# Antibody Fv substitutions against a yeast acyl carrier protein

The binder, an antibody Fv, covered a largely helical surface near the C-terminus of the carrier domain of mitochondrial acyl carrier protein from Saccharomyces cerevisiae. This surface mixed hydrophobic side chains with glutamates and a lysine. All structures and outcomes here came from computational prediction, and no binding was measured.

Target: DQVSQRVIDVIKAFDKNSPNIANKQISSDTQFHKDLGLDSLDTVELLVAIEEEFDIEIPDKVADELRSVGETVDYIASNP

Starting Fv: VH: QVQLQESGPGLVAPSQSLSITCTVSGFSLTSHNVNWVRQPPGKGLEWLGMILSDGNTNYNSALKSRLSISKDNSKSQVFLKMNSLHTDDTARYYCARMEENYLDYWGQGTTVTVSS VL: DIVLTQSPASLSASVGETVTITCRASGNVLAVLAWYQQKQGKSPQLLVYYADDLEDGVPSRFSGSGSGTQYSLKINSLQPDDFGSYYCQHMLMPSTFGGGTKLEIK

Folding the sequences together gives this model.
């Protein structure tokens, strides 16, 4: 799944002060806070990076709902 | 102004194929996705699929083996083809423009009756 | 596939009443949910998008709400023109519609 891999690549490149992310097995079930330790600010910055990668806008209402890699991929795949 | 209009065969025999054309005006098929939706008499709406501005498609899971959606951007036409028709395929068929993630303009629909 | 369950399936109400129609999703639809009105013999018309944004030209007595798996459409002070059928739809792929709610005059 090319969308999934691109999302995962953005997450891995986003690794500021969390070295576990770069080496971690990331799947659709991976949750930003629970599994990757991202706080609210980290998640906003990550979603901005995803918007740039895919050249899309994620409405605030949708962004507030996105908690996992899989949910993010689902949104991107349905909204070109 | 934005308009969509469906044109189909009206009456079709079982086991034959259905072809419906959606002709659009007021927008470009390279800027908006178009969805197909049907409604059997007296029943609810059923999403059939869509064709994206880039030409990729998504289909209703239960129907995807029988559906094909295509388009001709230069003619402003979207095409629905459904094979192996059953009487259960009798319905009013709509095309609708997708703005972001919702269907803001709908055609008037065309009725297709599948009957021996 | 995500299943949308609308409640109630049918509803009788009088002009001037306030009604609420619900749409429950079998999975998170991320607020990517729209409401449509279909009057007898007509094409559906968009009322609400992104769960709570009102389409231009729709009277303000209509309002949407919800998040995650639970969504609602509220119609304040029903008018004669509001009777018909209402459908929710999510636009995560593959898209599905709810089963509809028929709103009839009491």
């Amino acid at each position: 799944d090319q969308v999934s891999q691109r999302v995962i690549d953005v997450i891995k490149a986003f690794d500021k002060n969390s070295p576990n992310i770069a080496n971690k097995q990331i799947s659709s079930d991976t949750q930003f806070h629970k599994d990757l330790g991202l706080d609210s600010l980290d998640t906003v910055e990550l979603l901005v990076a995803i918007e740039e990668e895919f050249d899309i806008e994620i409405p605030d209402k949708v962004a507030d709902e996105l908690r996992s890699v899989g949910e993010t991929v689902d949104y991107i795949a349905s909204n070109p | 102004q934005v308009q969509l209009q469906e044109s189909g065969p009206g009456l079709v025999a079982p086991s034959q194929s259905l072809s419906i054309t959606c002709t659009v005006s007021g927008f470009s098929l390279t800027s908006h996705n178009v969805n197909w939706v049907r409604q059997p008499p007296g029943k609810g709406l059923e999403w059939l699929g869509m064709i994206l501005s880039d030409g990729n498609t998504n289909y209703n899971s239960a129907l995807k083996s029988r559906l094909s959606i295509s388009k001709d951007n230069s003619k402003s036409q979207v095409f629905l083809k459904m094979n192996s028709l059953h009487t259960d395929d009798t319905a009013r068929y709509y095309c609708a423009r997708m703005e972001e993630n919702y269907l803001d303009y709908w055609g008037q629909g065309t009725t297709v009756t599948v009957s021996s | 596939d995500i299943v949308l369950t609308q409640s109630p399936a049918s509803l009788s109400a009088s002009v001037g009443e306030t009604v609420t129609i619900t749409c429950r999703a079998s999975g998170n639809v991320l607020a990517v949910l729209a409401w449509y009105q279909q009057k007898q013999g007509k094409s559906p018309q968009l009322l609400v998008y992104y769960a709570d944004d009102l389409e231009d030209g729709v009277p303000s007595r209509f309002s949407g709400s919800g998040s995650g798996t639970q969504y609602s459409l509220k119609i304040n002070s029903l008018q004669p023109d509001d009777f018909g059928s209402y459908y929710c739809q999510h636009m995560l792929m593959p898209s599905t519609f709810g089963g509809g709610t028929k709103l009839e005059i009491k």

Numbering runs sequentially along each chain, without an antibody scheme. Binder residues are marked VH or VL. Each mutant was compared with the parent, the best design up to that point, which was kept unless a replacement is stated.

## Mutant 1

With VL L30E, D52A and M91I, predicted affinity fell sharply, and no reliable complex was modelled. In the parent, VL L30 in CDR-L1 lay against target E65, L66 and E71, VL D52 in CDR-L2 formed a salt bridge with K61, and VL M91 grazed S78. Placing an acid beside glutamates and removing the bridge were both plausible costs.

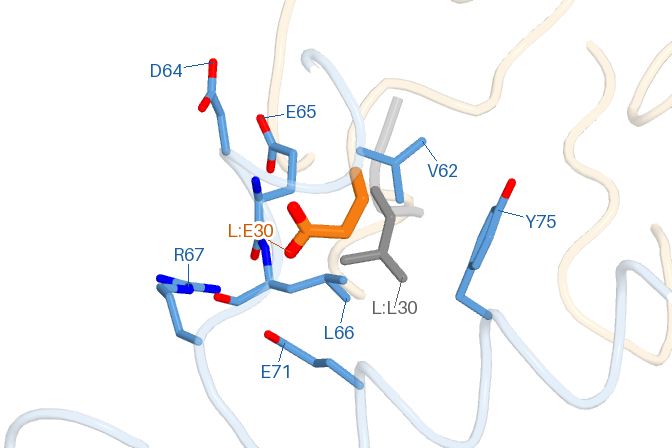
VL L30E, overlaid on the parent's pose near target E65, L66 and E71, with the old side chain gray, the new one orange and target residues blue. These views use one predicted model apiece and draw its polar contacts as dashes; some don't hold up in repeat predictions, and the text doesn't count them.

## Mutant 2

VH N101F with VL N28H left the ranking essentially unchanged. The phenylalanine in CDR-H3 packed against target Y75, S78, N79 and P80, where asparagine had only brushed Y75 and S78, while VL H28 stayed peripheral. The added contact brought no evident benefit.

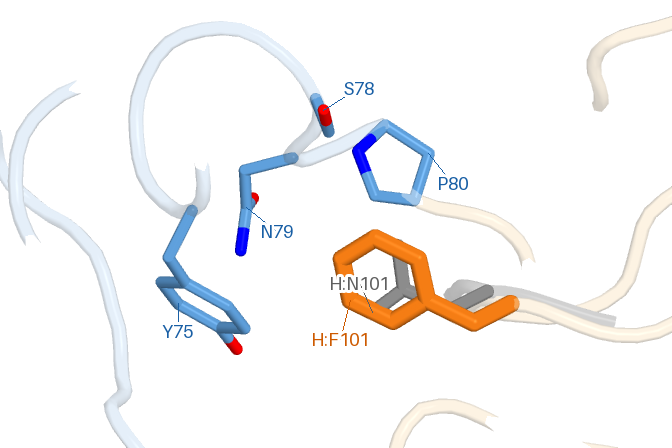
VH N101F beside target Y75, S78, N79 and P80.

## Mutant 3

The combination of VH E100Q, VL L30N and VL A31L ranked far worse and yielded no dependable pose. VH E100 and VL A31 had made only marginal contact. Losing the hydrophobic fit of VL L30 on target L66, or crowding its neighbouring position, may have contributed.

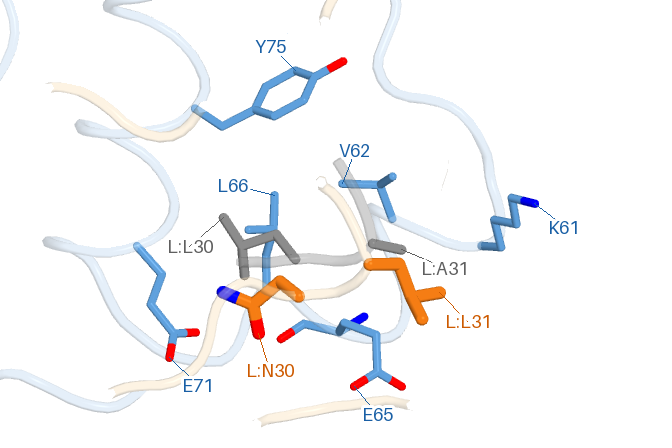
VL L30N and A31L near target K61, E65 and L66.

## Mutant 4

VL L30P, M91V and M93V lowered predicted affinity, and the binder's placement was uncertain. Proline could have distorted CDR-L1, and valine might not have reached target S78 as VL M93 had.

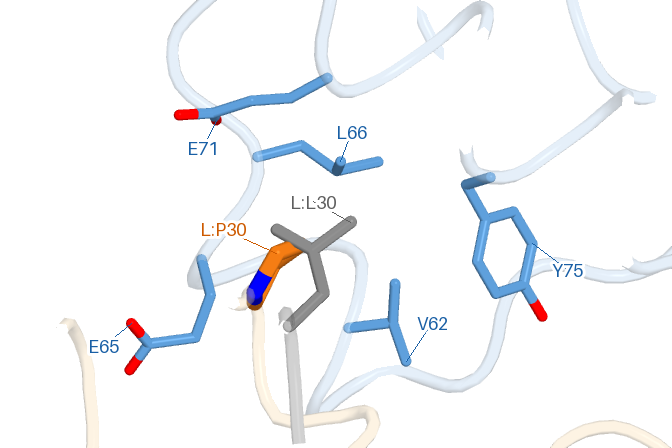
VL L30P near target E65, L66 and E71.

## Mutant 5

The mutant carrying VL L30V, D53E and L92P ranked worse. VL V30 kept the leucine's partners and added target V62, VL E53 preserved a salt bridge to K61, and VL P92 rested on D74, which leucine had only skimmed. With new hydrogen bonds appearing elsewhere too, the contacts did not explain the decline.

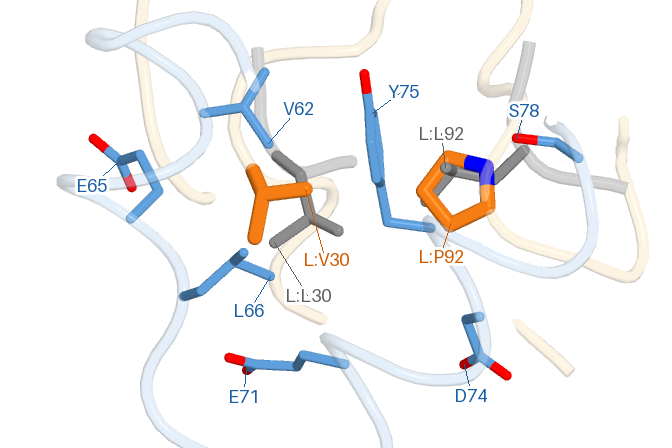
VL L30V and L92P with target V62, L66 and D74.

## Mutant 6

After VL D52W and L92K, predicted affinity dropped steeply and no pose could be trusted. Tryptophan could not replace the salt bridge to target K61, while lysine put a charge where leucine had lightly met D74, Y75 and S78. Either could have been responsible.

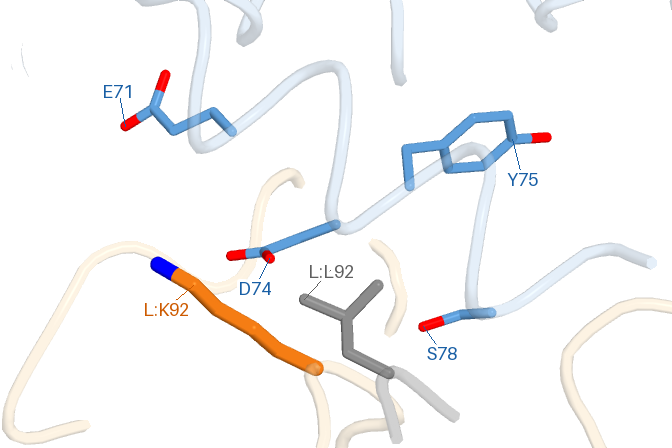
VL L92K near target D74, Y75 and S78.

## Mutant 7

VH L52M ranked level with the parent. This CDR-H2 leucine had no persistent contact with the target. The more extended methionine reached P80, but without a clear gain.

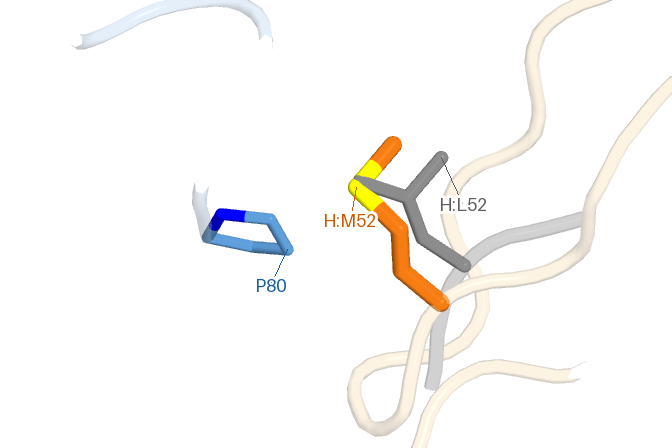
VH L52M beside target P80.

## Mutant 8

VH L52I raised predicted affinity, and this mutant became the parent. Isoleucine packed against target N79, which leucine had not engaged. As the two are isomers, shape was the likely cause: branching nearer the backbone may have suited this edge of the site.

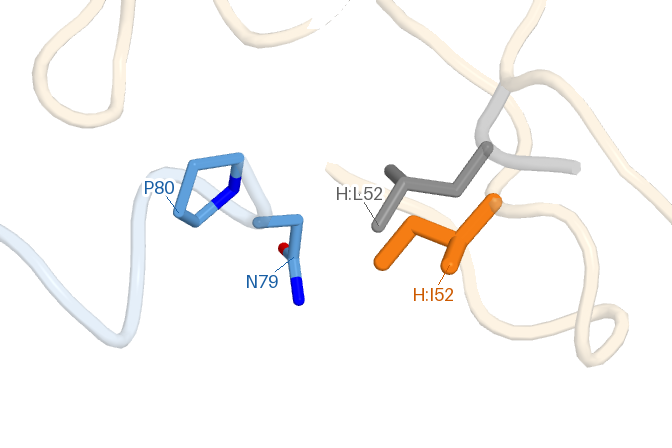
VH L52I beside target N79 and P80.

## Mutant 9

Together, VH N58G, VH N101H and VL L30Y ranked far better, and all were carried forward. VL Y30 kept the leucine's contacts, extended to target D74 and Y75, and hydrogen-bonded to D74. VH H101 turned glancing contacts into packing on P59 and P80 and hydrogen bonds with Y75 and N79. Both rings thus offered a flat packing face along with a polar group.

VH G58 gave up a faint contact with target N79. Elsewhere, VH M50 and M98 settled on P80 and VL A31 on E65, while VL V32 left Y75 and VL Y50 left V62. The gain could not be assigned to one substitution.

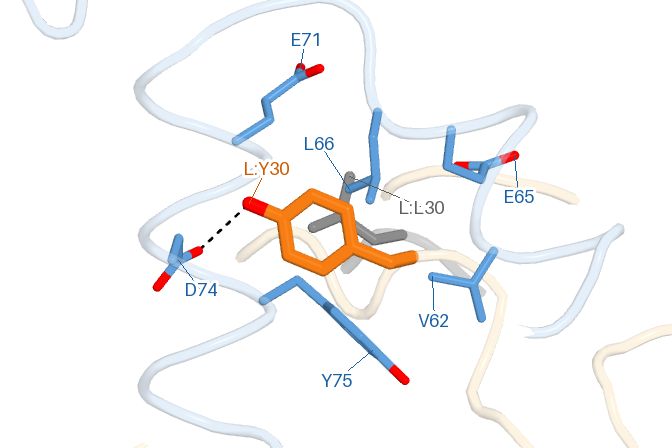
VL L30Y among target E65, L66, E71, D74 and Y75.

## Mutant 10

VL Y30T with Y50E caused a large fall in predicted affinity. Threonine retained only target E65 and L66, losing E71, D74 and Y75. VL E50 kept the contacts with P59 and K61 and added a backbone hydrogen bond to K61, but VH M50 and M98 came off P80.

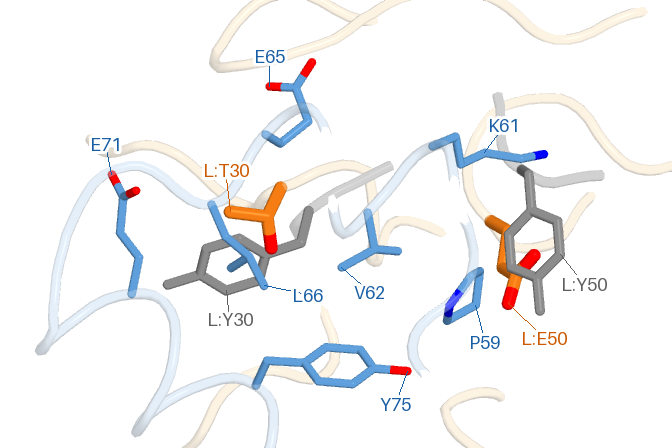
VL Y30T and Y50E with target P59, K61, E65 and L66.

## Mutant 11

Combining VH H101G and VL D52N gave a much worse ranking. Glycine lost the histidine's packing and its hydrogen bonds to target Y75 and N79. Asparagine reduced the K61 salt bridge to a hydrogen bond, so the mutant gave up interactions in both chains.

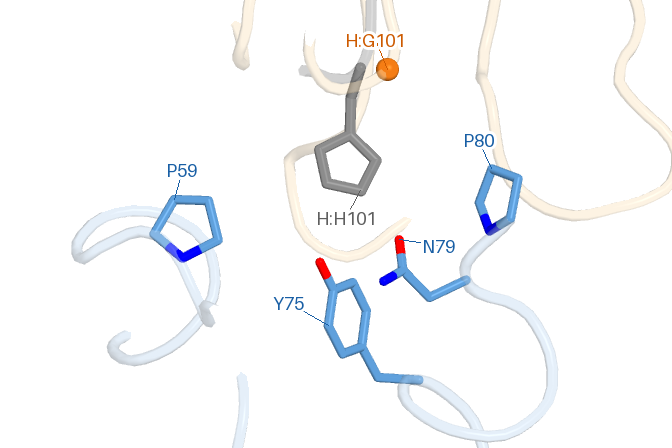
VH H101G near target P59, Y75, N79 and P80.

## Mutant 12

On its own, VL Y30I ranked far worse. Isoleucine still packed on target E65, L66, E71 and Y75 but lost D74, and VH H101 exchanged its hydrogen bonds with Y75 and N79 for one with S78. The tyrosine's reach and hydroxyl therefore appeared to matter, perhaps also by positioning the whole Fv.

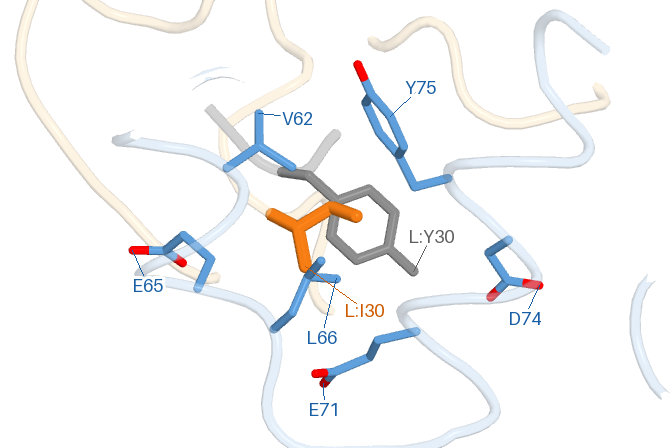
VL Y30I among target L66, E71, D74 and Y75.

## Mutant 13

With VL A31R, predicted affinity fell substantially. Arginine kept the alanine's packing on target E65 and added a salt bridge to it, so the contacts did not account for the loss. Its bulk, or its charge near K61, may have outweighed the new pairing.

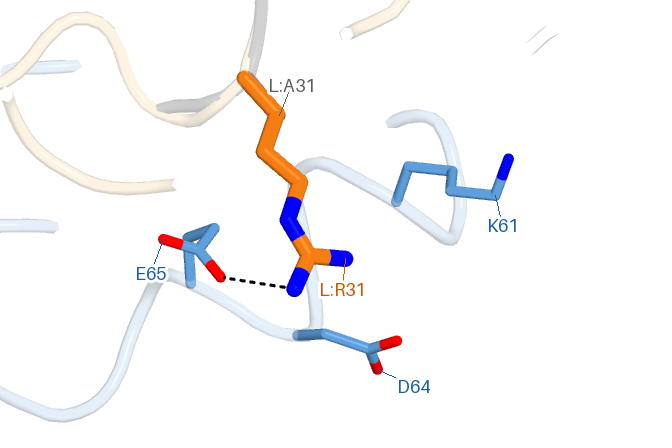
VL A31R near target K61, D64 and E65.

## Mutant 14

The pair VH M98F and VL Y30V ranked well below the parent, a large loss. VH F98 left target P80 and only brushed S78. VL V30 gained V62 but lost D74 and Y75, and VH H101 shifted much as in mutant 12, again consistent with a need for the tyrosine.

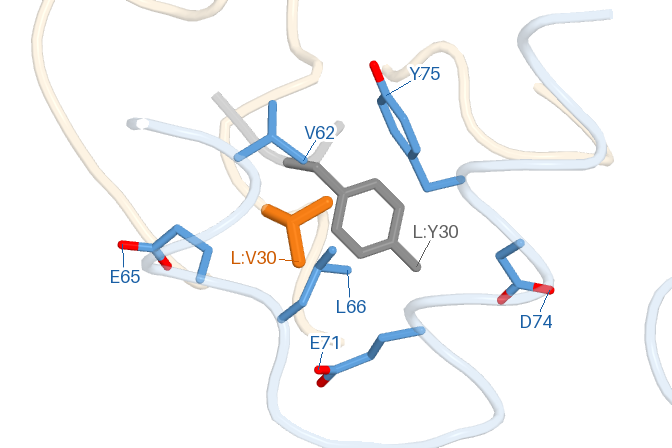
VL Y30V among target V62, L66, D74 and Y75.

## Mutant 15

VL A31V and L92M reduced predicted affinity. Valine spread from target E65 onto K61 and V62, while methionine matched the leucine's packing on Y75 and S78. Hydrogen bonds from VH H101 to Y75 and from the VL G68 backbone to E65 disappeared, as did VL Y50 packing on K61. The larger valine may have nudged the binder aside.

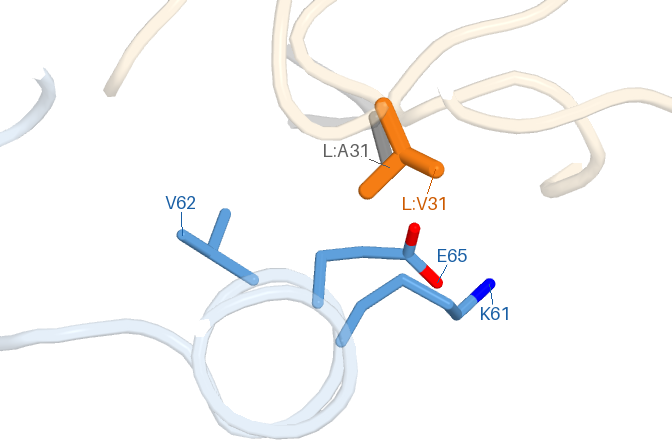
VL A31V beside target K61, V62 and E65.

## Mutant 16

VH I52M with S53K ranked better and replaced the parent. Methionine packed on target P80, as isoleucine by then did, and neither serine nor lysine made lasting contact, leaving the gain unexplained by contacts. Lysine may have been attracted to the acidic target at a distance, but it was never tested alone.

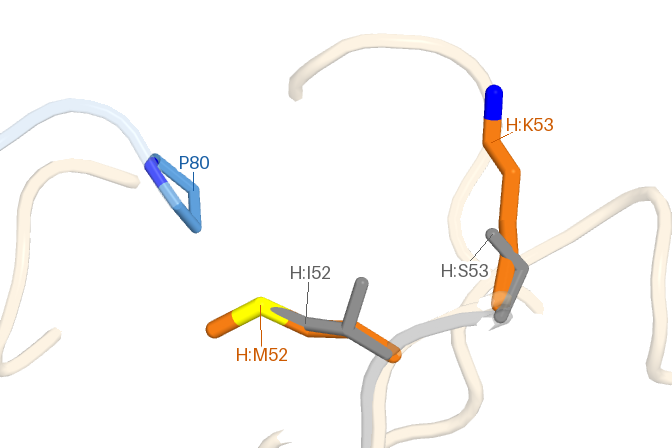
VH I52M and S53K near target P80.

## Mutant 17

For VL Y30F, D52W and L92T, predicted affinity fell markedly and no credible pose emerged. These substitutions removed the hydroxyl that had bonded to target D74, the acid paired with K61, and the leucine lying on Y75 and S78. Their separate costs were unresolved.

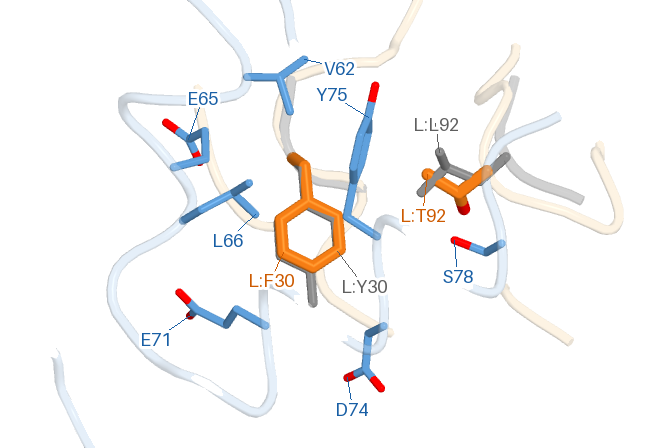
VL Y30F and L92T near target D74, Y75 and S78.

## The final design and the target's preferences

Mutant 16 was the best design overall and ranked far better than the start, with a confidently predicted interface. It carried VH L52M, S53K, N58G and N101H, and VL L30Y.

Final Fv: VH: QVQLQESGPGLVAPSQSLSITCTVSGFSLTSHNVNWVRQPPGKGLEWLGMIMKDGNTGYNSALKSRLSISKDNSKSQVFLKMNSLHTDDTARYYCARMEEHYLDYWGQGTTVTVSS VL: DIVLTQSPASLSASVGETVTITCRASGNVYAVLAWYQQKQGKSPQLLVYYADDLEDGVPSRFSGSGSGTQYSLKINSLQPDDFGSYYCQHMLMPSTFGGGTKLEIK

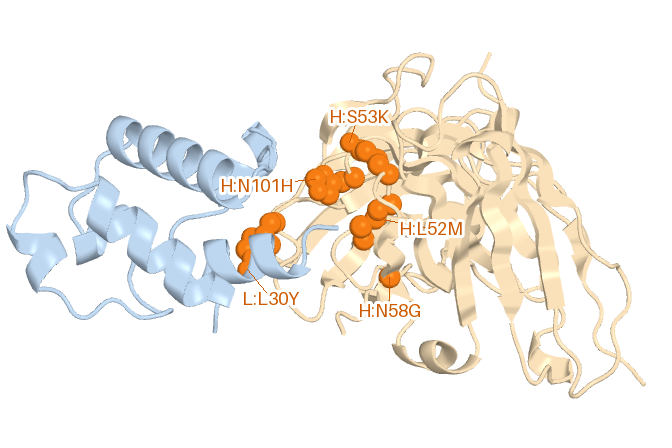
The final complex, with the target pale blue, the binder pale orange and side chains that differ from the start as orange spheres.

The predictions favored rings that could both pack and hydrogen-bond. Tyrosine at VL 30, spanning target E65, L66, E71, D74 and Y75 and bonding to D74, had the most direct support. Histidine at VH 101, packing on P59 and P80 and bonding to Y75 and N79, was changed only alongside other residues.

Around these, the favored design placed VH M50, M52 and M98 and VL M93 on target P80, VL L92 on Y75 and S78, and VL Y50 on P59 and K61. VL D52 supplied an acid for K61, and backbone hydrogen bonds joined VL G68 to E65 and VL M93 to S78.

The predictions argued against replacing VL Y30 with a smaller side chain, enlarging VL A31 or removing the charge of VL D52, although only Y30I and A31R were tested singly. Extra contacts, even a salt bridge, were not enough to raise predicted affinity.